# Substitutions in an antibody Fv modelled against a Hyphomonas sigma-24 factor

The target was the ECF subfamily RNA polymerase sigma-24 factor from Hyphomonas oceanitis.

Target sequence: MTSDQTPSDRRKRVIEAALIESHQDMFRFLKRKLRNESDAKDVLQEFYVKALSRFADLKDEDRLRGWLSQILRSTIADHFRARARTSKALGTYAAEAALLFDDEEIDFVICACLYKMLPTLNPDYADLIWRADLIGVDRSVIADELGLTENALRVKLHRARRAMRKRLEQTCLTCIEHGFFQCACPGADEMRKRVQSAGLPETSRRSASV

Starting Fv, numbered sequentially along each chain: VH: DVQLQESGPSLVKPSQTLSLTCSVTGDPIRPFAWSWIRKFPGNRLEYMGYVFLFGITNYNPSLKSRISITRDTSKNQYYLDLNSVTTEDTATYYCANGSLTYWGQGTLVTVSA VL: DIVLTQSPATLSVTPGNSVSLSCRASQSIDDELHWYQQKSHESPRLLIKYADKLESGIPSRFRGRGRGTRFRLSINSVETEDFGMYFCQQSEEAFYTFGGGTKLEIK

This is the structural model for those sequences.
């Protein structure tokens, strides 16, 4: 008998399915473009680790959609830079990336993945992520529409983004080969360790900049 | 300000579909998410689900395929349909925004033969 | 689902005295807990958001505290208008849940 028999268990499975689907969309996109499953896995894992470790760098005025797109773009570029060190044609790095990936495709896949995560958030946070982070409505317009001061909106958006970060963290623990939570693959332990490190608070490092 | 008003029948027979309307006034901006909540006799509250922009819905799994929440953007209304009701569905039904800061007045629906 | 357990179920108090209501969550919800008041024949009204943030227009005799799994609502010097039902609600998960409620009634 599985643990799926209660209403709480069924709801957990619905959330997990949404996160797995989002993860698989990213993986399929990268696999199609890189034509190498191992490379696609590596790029995707690096993307998640960078996103989680840098999440404190996301500024109030940024848009999560564009911010994540930039991280994915830089992760792809780093991948091709590393390949160039093992290739005869060192000058093909930028041309190869431009032929395989354009900014519109990267933005589209990020947007689609975030959109699939929205129903896993509470409706108030999903609304804020949609308005502020996906379609980019001006902050003063959002505050007016919701009857909030701009400071209250800033605090609530921070909470909504923290909830989204939690979903991103859960997503990156998905084993592409064996599903969520329970992979014993050689790389899974490494990935769990990397995610744990990425969850460390950034405040002590940030306070040194004063 | 946003104002919400529930409307619909106060009495529904077992096995029928309970259908309610929430009319939204005051702020013409289409809300991204709107919720239905019900309060049973004995003061227990249950969150039923919500509808997103473009008709995406998220329902309480305990209601399974019995529940449908929809909206009509031309009328600035959203709707609750609850199929195959029993006397256990007798409750006061509220519509509310996503943050549960604006609530309708509530409408009592009794399910009885 | 995150289960919220409120205690006591009923509190009888003489106006002027202070009371404290409890809400316990089945798992950590950090500070994602909110308090509502519902008087007879009225809709719920938000009192406290995020465990300890007083909602605009709510009297300062209301105070919330807590984090994780244990939360309290205090009413200092209860007034006759305070009698009614009090509910806690969590927003940590996509589907909100409510506590069973505490009835505050005149002694």
């Amino acid at each position: 008998m599985t643990s799926d028999q209660t209403p709480s268990d069924r709801r957990k499975r619905v959330i997990e399915a949404a996160l797995i689907e989002s993860h698989q969309d990213m993986f399929r996109f990268l696999k199609r473009k890189l034509r190498n499953e191992s490379d696609a896995k590596d790029v995707l894992q690096e993307f998640y680790v960078k996103a989680l470790s840098r999440f404190a760098d996301l500024k109030d005025e940024d848009r999560l959609r564009g911010w994540l797109s930039q991280i994915l773009r830089s992760t792809i570029a780093d991948h091709f830079r590393a390949r160039a060190r093992t290739s005869k044609a060192l000058g093909t790095y930028a041309a190869e990336a431009a032929l395989l990936f354009d900014d519109e495709e990267i933005d589209f896949v990020i947007c689609a993945c975030l959109y699939k995560m929205l129903p896993t958030l509470n409706p108030d946070y999903a609304d804020l992520i949609w308005r502020a982070d996906l379609i980019g409505v001006d902050r003063s317009v959002i505050a007016d529409e919701l009857g909030l001061t701009e400071n209250a909106l800033r605090v609530k958006l921070h909470r909504a983004r923290r909830a989204m970060r939690k979903r991103l963290e859960q997503t990156c623990l998905t084993c592409i080969e064996h599903g969520f939570f329970q992979c014993a693959c050689p790389g899974a332990d490494e990935m769990r360790k990397r995610v744990q490190s990425a969850g460390l608070p950034e405040t002590s490092r940030r306070s040194a900049s004063v | 300000d946003v104002q919400l008003q529930e409307s619909g029948p106060s009495l529904v027979k077992p096995s029928q579909t309970l259908s309610l309307t929430c009319s939204v006034t005051g702020d013409p901006i289409r809300p991204f998410a709107w919720s239905w909540i019900r309060k049973f006799p004995g003061n227990r509250l249950e969150y039923m689900g919500y509808v997103f922009l473009f008709g995406i819905t998220n329902y309480n799994p305990s209601l399974k395929s019995r529940i449908s929440i929809t909206r009509d953007t031309s009328k600035n209304q959203y709707y609750l349909d609850l199929n195959s009701v029993t006397t256990e569905d007798t409750a006061t039904y509220y519509c509310a925004n996503g943050s549960l800061t604006y609530w309708g007045q509530g409408t009592l629906v009794t399910v009885s033969a | 689902d995150i289960v919220l357990t409120q205690s006591p179920a009923t509190l009888s108090v003489t106006p002027g005295n202070s009371v404290s209501l409890s809400c316990r969550a089945s798992q950590s919800i950090d500070d994602e807990l909110h308090w509502y008041q519902q008087k007879s024949h009225e809709s719920p009204r938000l009192l406290i958001k995020y465990a300890d943030k007083l909602e605009s227009g709510i009297p300062s005799r209301f105070r919330g505290r807590g984090r994780g799994t244990r939360f309290r609502l205090s009413i200092n010097s209860v007034e006759t208008e305070d009698f009614g039902m009090y509910f806690c609600q969590q927003s940590e998960e996509a589907f909100y849940t409510f506590g069973g409620g505490t009835k505050l009634e005149i002694k």

No experimental measurements were used; all structures and binding effects are computational predictions.

## Heavy F32Y/light A94L

Heavy Phe32 in CDR-H1 had packed against target Trp130, and light Ala94 in CDR-L3 against target Leu121. The predicted effect of the pair was strongly unfavorable for binding. The mutant could not be placed reliably on the target. Both substitutions added bulk, so crowding was plausible, but neither could be singled out.

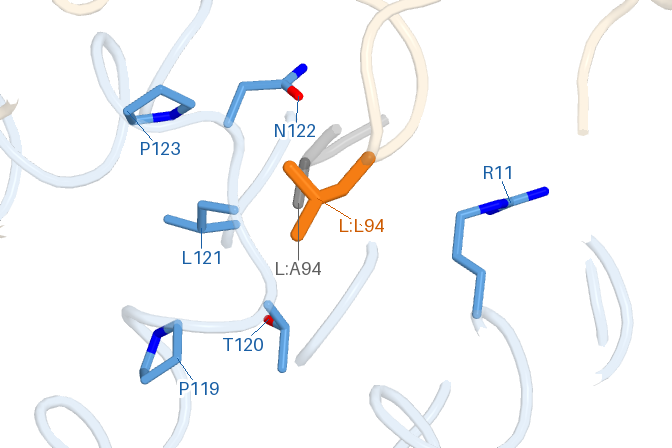
Light A94L near target Arg11 and Pro119 to Pro123, with the old side chain gray, the new one orange and target residues blue. In every panel, a dashed line is a polar contact in that particular model; some don't hold up in repeat predictions, and the text doesn't count them.

## Heavy L53S

Heavy Leu53 in CDR-H2 had rested on target Trp130. Against the target, the L53S mutant was predicted to perform better than the parent sequence, and it became the new parent.

Ser53 hydrogen-bonded to target Asp127 and Arg131. Heavy Arg30, Pro31 and Pro61 gained packing on target Gly147, Glu145 and Val14, respectively, while heavy Ile56 left target Tyr115. A small hydroxyl probably suited the charged helix surface better than a hydrocarbon did.

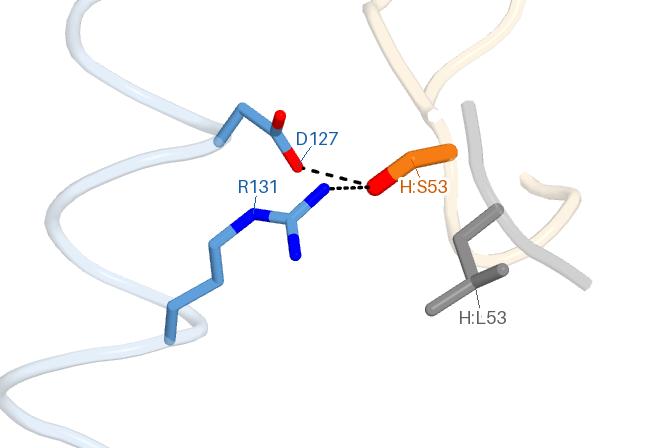
Heavy L53S with target Asp127 and Arg131, the old binder overlaid on the new pose.

## Light A94G/F95N

Light Ala94 had made a backbone-to-backbone hydrogen bond with target Thr120 and packed on that residue and Leu121. Light Phe95 had lain against target Arg11. With A94G/F95N, the modelled binder appeared to bind less tightly, and the pair was dropped.

Gly94 lost the hydrogen bond and only grazed target Thr120 to Pro123, although Asn95 still packed on target Arg11. Glycine may have loosened the loop, or the missing aromatic ring may have mattered.

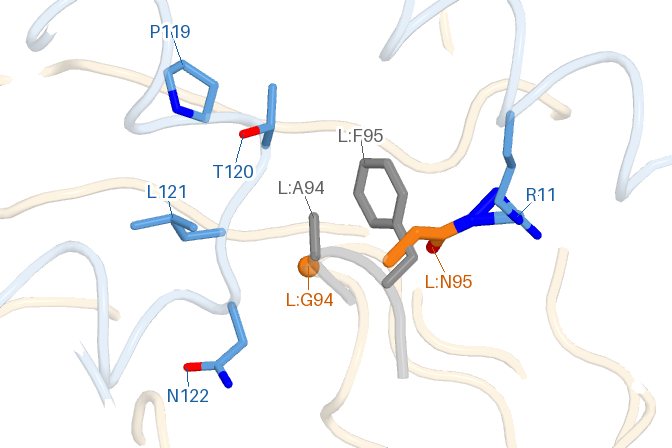
Light A94G/F95N with target Arg11 and Pro119 to Asn122.

## Heavy G98L/light D30T

Heavy Gly98 in CDR-H3 had just brushed target Pro123 and Asp124. Light Asp30 in CDR-L1 had formed a salt bridge with target Lys166. In predicted binding, the advantage went to the parent sequence, which was kept.

Leu98 packed on target Pro123, Asp124 and Asp127. Thr30 made no salt bridge, though light Glu93 picked up target Lys166. Placing a hydrophobic group against two carboxylates, or removing an acid beside a basic patch, could each have been costly.

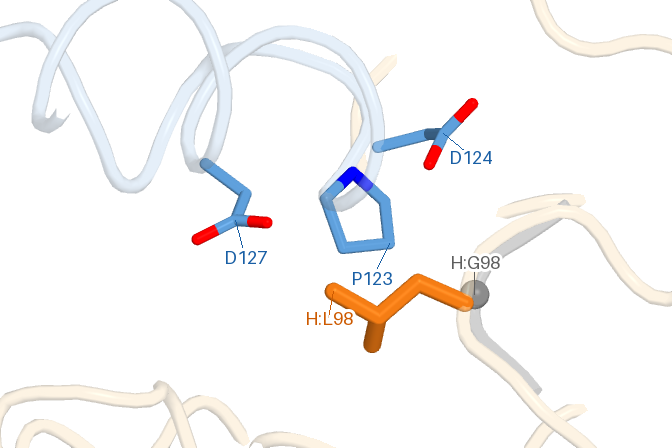
Heavy G98L with target Pro123, Asp124 and Asp127.

## Heavy P31Y

Heavy Pro31 in CDR-H1 had packed on target Glu145, its backbone hydrogen-bonded to target Arg131. The computed effect of P31Y was unfavorable for binding, and it was not retained.

Tyr31 kept the backbone bond but lost the packing. The bonds from heavy Ser53 to target Arg131 and from light Ala94 to target Thr120 also disappeared. The large ring may have shifted how the Fv sat.

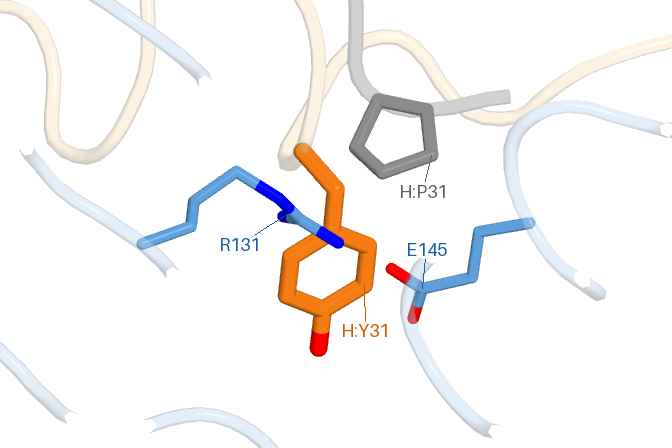
Heavy P31Y with target Arg131 and Glu145.

## Heavy A33R/light S91Q

Heavy Ala33 in CDR-H1 had packed on target Pro123, and the backbone of light Ser91 in CDR-L3 had hydrogen-bonded to target Asn122. The mutant was predicted to perform far worse than the parent sequence and was discarded.

No dependable pose emerged. Both small residues had faced the same stretch of target, where longer side chains probably lacked room; their separate effects were unresolved.

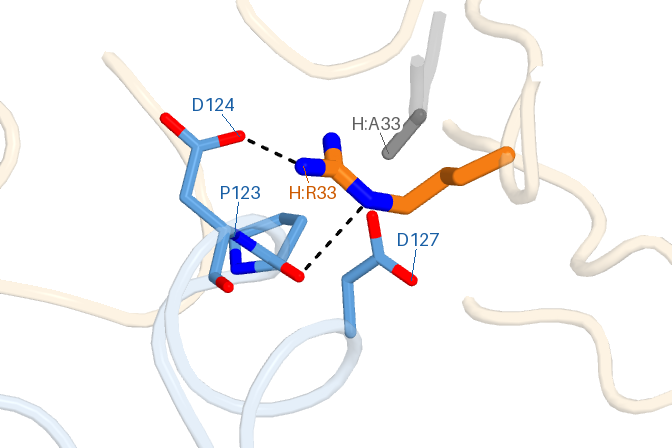
Heavy A33R near target Pro123, Asp124 and Asp127.

## Heavy P31Q

This substitution again replaced heavy Pro31, the partner of target Arg131 and Glu145. With P31Q, the modelled binder appeared to bind about as tightly, and the parent sequence stayed.

Gln31 held no stable contact. As with tyrosine, heavy Arg30 left target Gly147 and heavy Ser53 lost target Arg131, so those losses alone could not explain a penalty. Flexible glutamine may simply have been easier to accommodate than a ring of tyrosine's size.

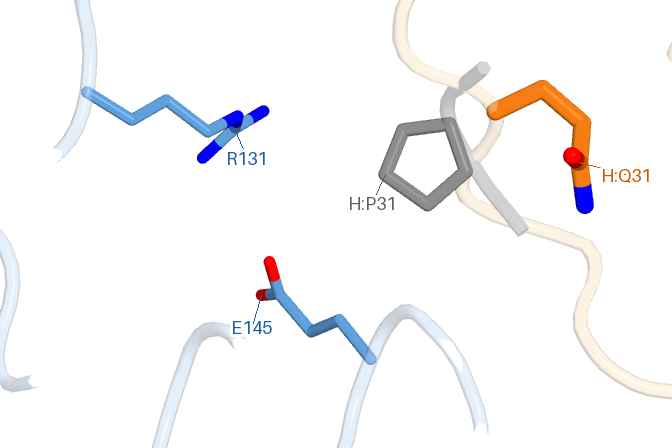
Heavy P31Q with target Arg131 and Glu145.

## Light A94R

Light Ala94, bonded to the target Thr120 backbone and packed on target Thr120 and Leu121, was now replaced alone. Predicted binding favored the parent sequence over A94R, so alanine remained.

Arg94 kept the packing and hydrogen-bonded to the backbone of target Pro119, but the Thr120 bond was gone. The long side chain probably disturbed the close fit between the two loops.

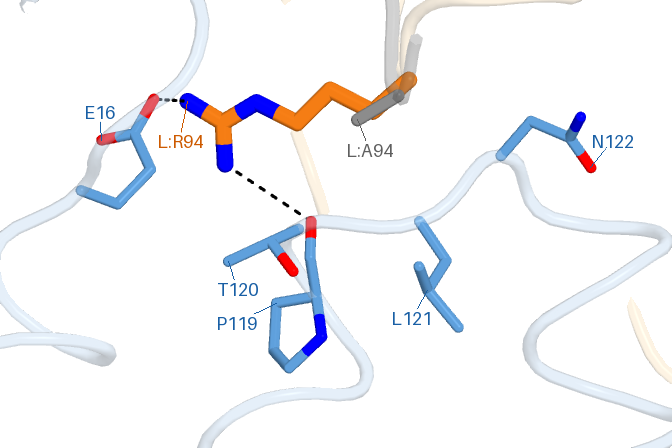
Light A94R with target Glu16 and Pro119 to Asn122.

## Heavy A33P

Heavy Ala33 had packed only on target Pro123. The predicted effect of A33P was favorable for binding, and it joined heavy L53S in the parent sequence.

Pro33 kept that contact and also reached target Asp127, with no changes elsewhere. Its compact ring probably filled a little more space and may have stiffened CDR-H1.

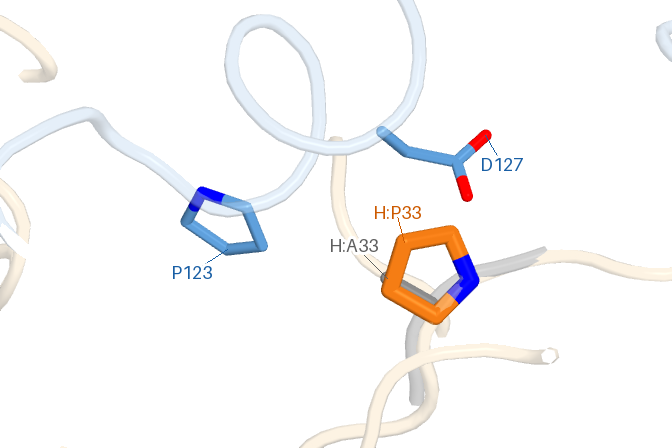
Heavy A33P with target Pro123 and Asp127.

## Heavy R30W

Heavy Arg30 in CDR-H1 had hydrogen-bonded to the backbone of target Asp144 and packed on target Leu146 and Gly147. The R30W mutant was computed to perform far worse than the parent sequence and was set aside.

Trp30 only skimmed target Glu145, and heavy Ser99 lost its backbone bond to target Asp124. Arginine's reach and positive charge likely suited this acidic helix end in a way that a rigid indole could not.

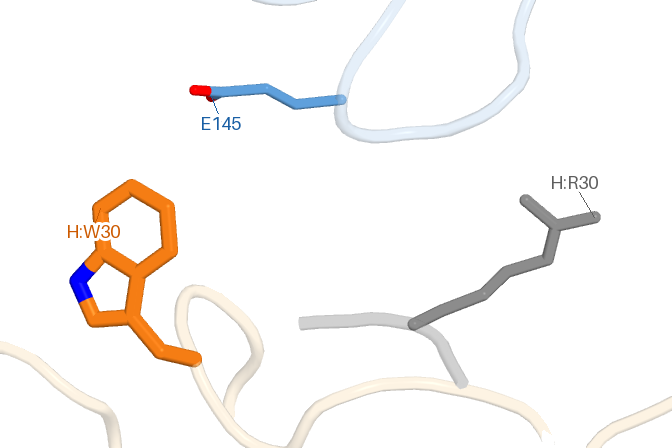
Heavy R30W with target Glu145, the old binder overlaid on the new pose.

## Light K53E

Light Lys53 in CDR-L2 had made no lasting contact with the target. With K53E, the binder was predicted to bind about as tightly as before, and lysine was kept.

Glu53 made only glancing contact with target Arg159. It was probably too peripheral for the complementary charge to count.

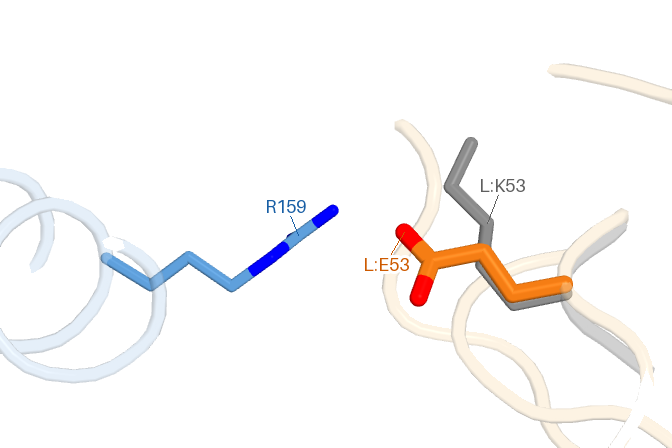
Light K53E with target Arg159.

## Heavy F32L

In the current parent sequence, heavy Phe32 had packed on target Leu146. The predicted binding comparison with F32L was a tie, and the substitution was not carried forward.

Leu32 made little contact with target Leu146, and heavy Pro31 left target Glu145, while heavy Ser53 gained a backbone bond to target Asp127. These small changes may have offset one another.

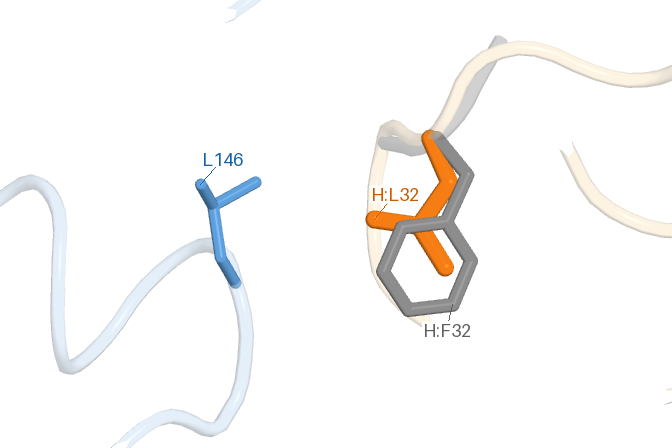
Heavy F32L with target Leu146.

## Heavy F52T/light E93N

Heavy Phe52 in CDR-H2 had packed on target Ala126 and Asp127. Light Glu93 in CDR-L3 had formed a salt bridge with target Arg13 and packed on target Ile15. The computed effect of the pair was favorable for binding, and both substitutions entered the parent sequence.

Thr52 touched the target only lightly, and Asn93 kept just the Ile15 packing. Light Glu32 also lost its salt bridge to target Arg159. However, heavy Tyr50 gained a bond to the target Leu121 backbone, heavy Ser53 a backbone bond to target Asp127, and heavy Phe54 packing on target Tyr115. The smaller threonine may have let CDR-H2 settle closer, but neither substitution was tested alone.

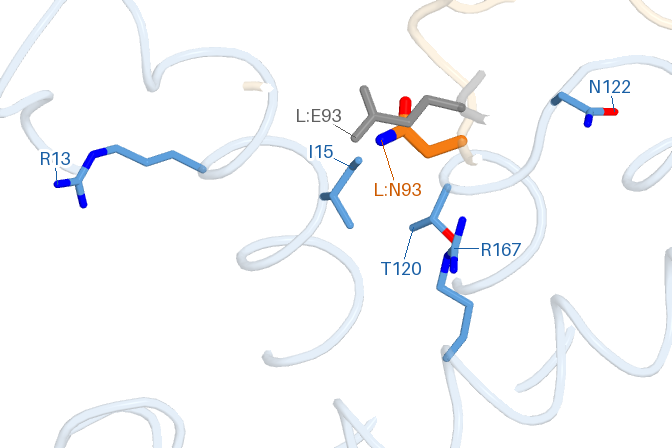
Light E93N with target Arg13, Ile15, Thr120, Asn122 and Arg167.

## Light A94M

Light Ala94 had still packed on target Thr120 and bonded to its backbone. The A94M mutant was predicted to perform worse than the parent sequence and was not adopted.

Met94 kept both interactions and added packing on target Val14, Ile15 and Pro119. Yet heavy Tyr50 lost its bond to target Leu121, heavy Asn58 its packing on target Pro119, and light Asp1 its packing on target Asp9. As with arginine, the extra length probably disturbed the surrounding fit.

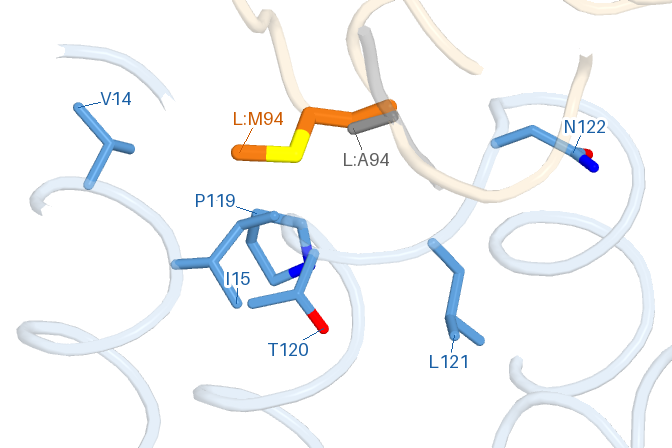
Light A94M with target Val14, Ile15 and Pro119 to Asn122.

## Final design

The best design carried heavy A33P/F52T/L53S and light E93N. It was predicted to bind far better than the starting Fv, with a confidently modelled interface.

Final sequence: VH: DVQLQESGPSLVKPSQTLSLTCSVTGDPIRPFPWSWIRKFPGNRLEYMGYVTSFGITNYNPSLKSRISITRDTSKNQYYLDLNSVTTEDTATYYCANGSLTYWGQGTLVTVSA VL: DIVLTQSPATLSVTPGNSVSLSCRASQSIDDELHWYQQKSHESPRLLIKYADKLESGIPSRFRGRGRGTRFRLSINSVETEDFGMYFCQQSENAFYTFGGGTKLEIK

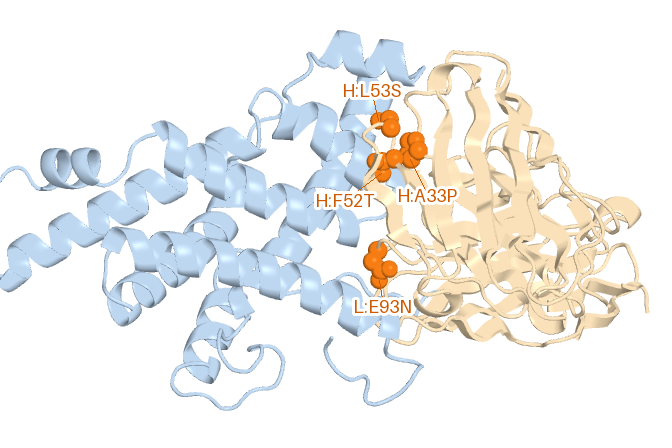
The final complex, with the target pale blue, the binder pale orange and side chains that differ from the start as orange spheres.

## What the predictions favored for this target

The interface centered on target Pro119 to Arg131. The predictions favored compact side chains there: proline at heavy 33 against target Pro123 and Asp127, serine at heavy 53 bonding to target Asp127 and Arg131, and alanine at light 94 beside target Thr120. Heavy Thr52 and light Asn93 were supported only as a pair.

Aromatic residues supplied much of the packing, with heavy Tyr50 and light Tyr96 on target Asn122 and Pro123, heavy Phe54 between target Tyr115 and Trp130, and light Phe95 on target Arg11, Val14 and Ile15. Acidic light Asp30, Asp31 and Glu92 met target Arg159, Arg162, Lys166 and Arg167. None of these was varied alone.

The predictions argued against long side chains at light 94, tyrosine at heavy 31 and especially tryptophan at heavy 30, although heavy Arg30 was not among the final model's contacts. Enlarging heavy 33 to arginine together with light 91 to glutamine was also strongly disfavored, as was heavy F32Y/light A94L. Extra contacts from a larger side chain were no guarantee of better predicted binding.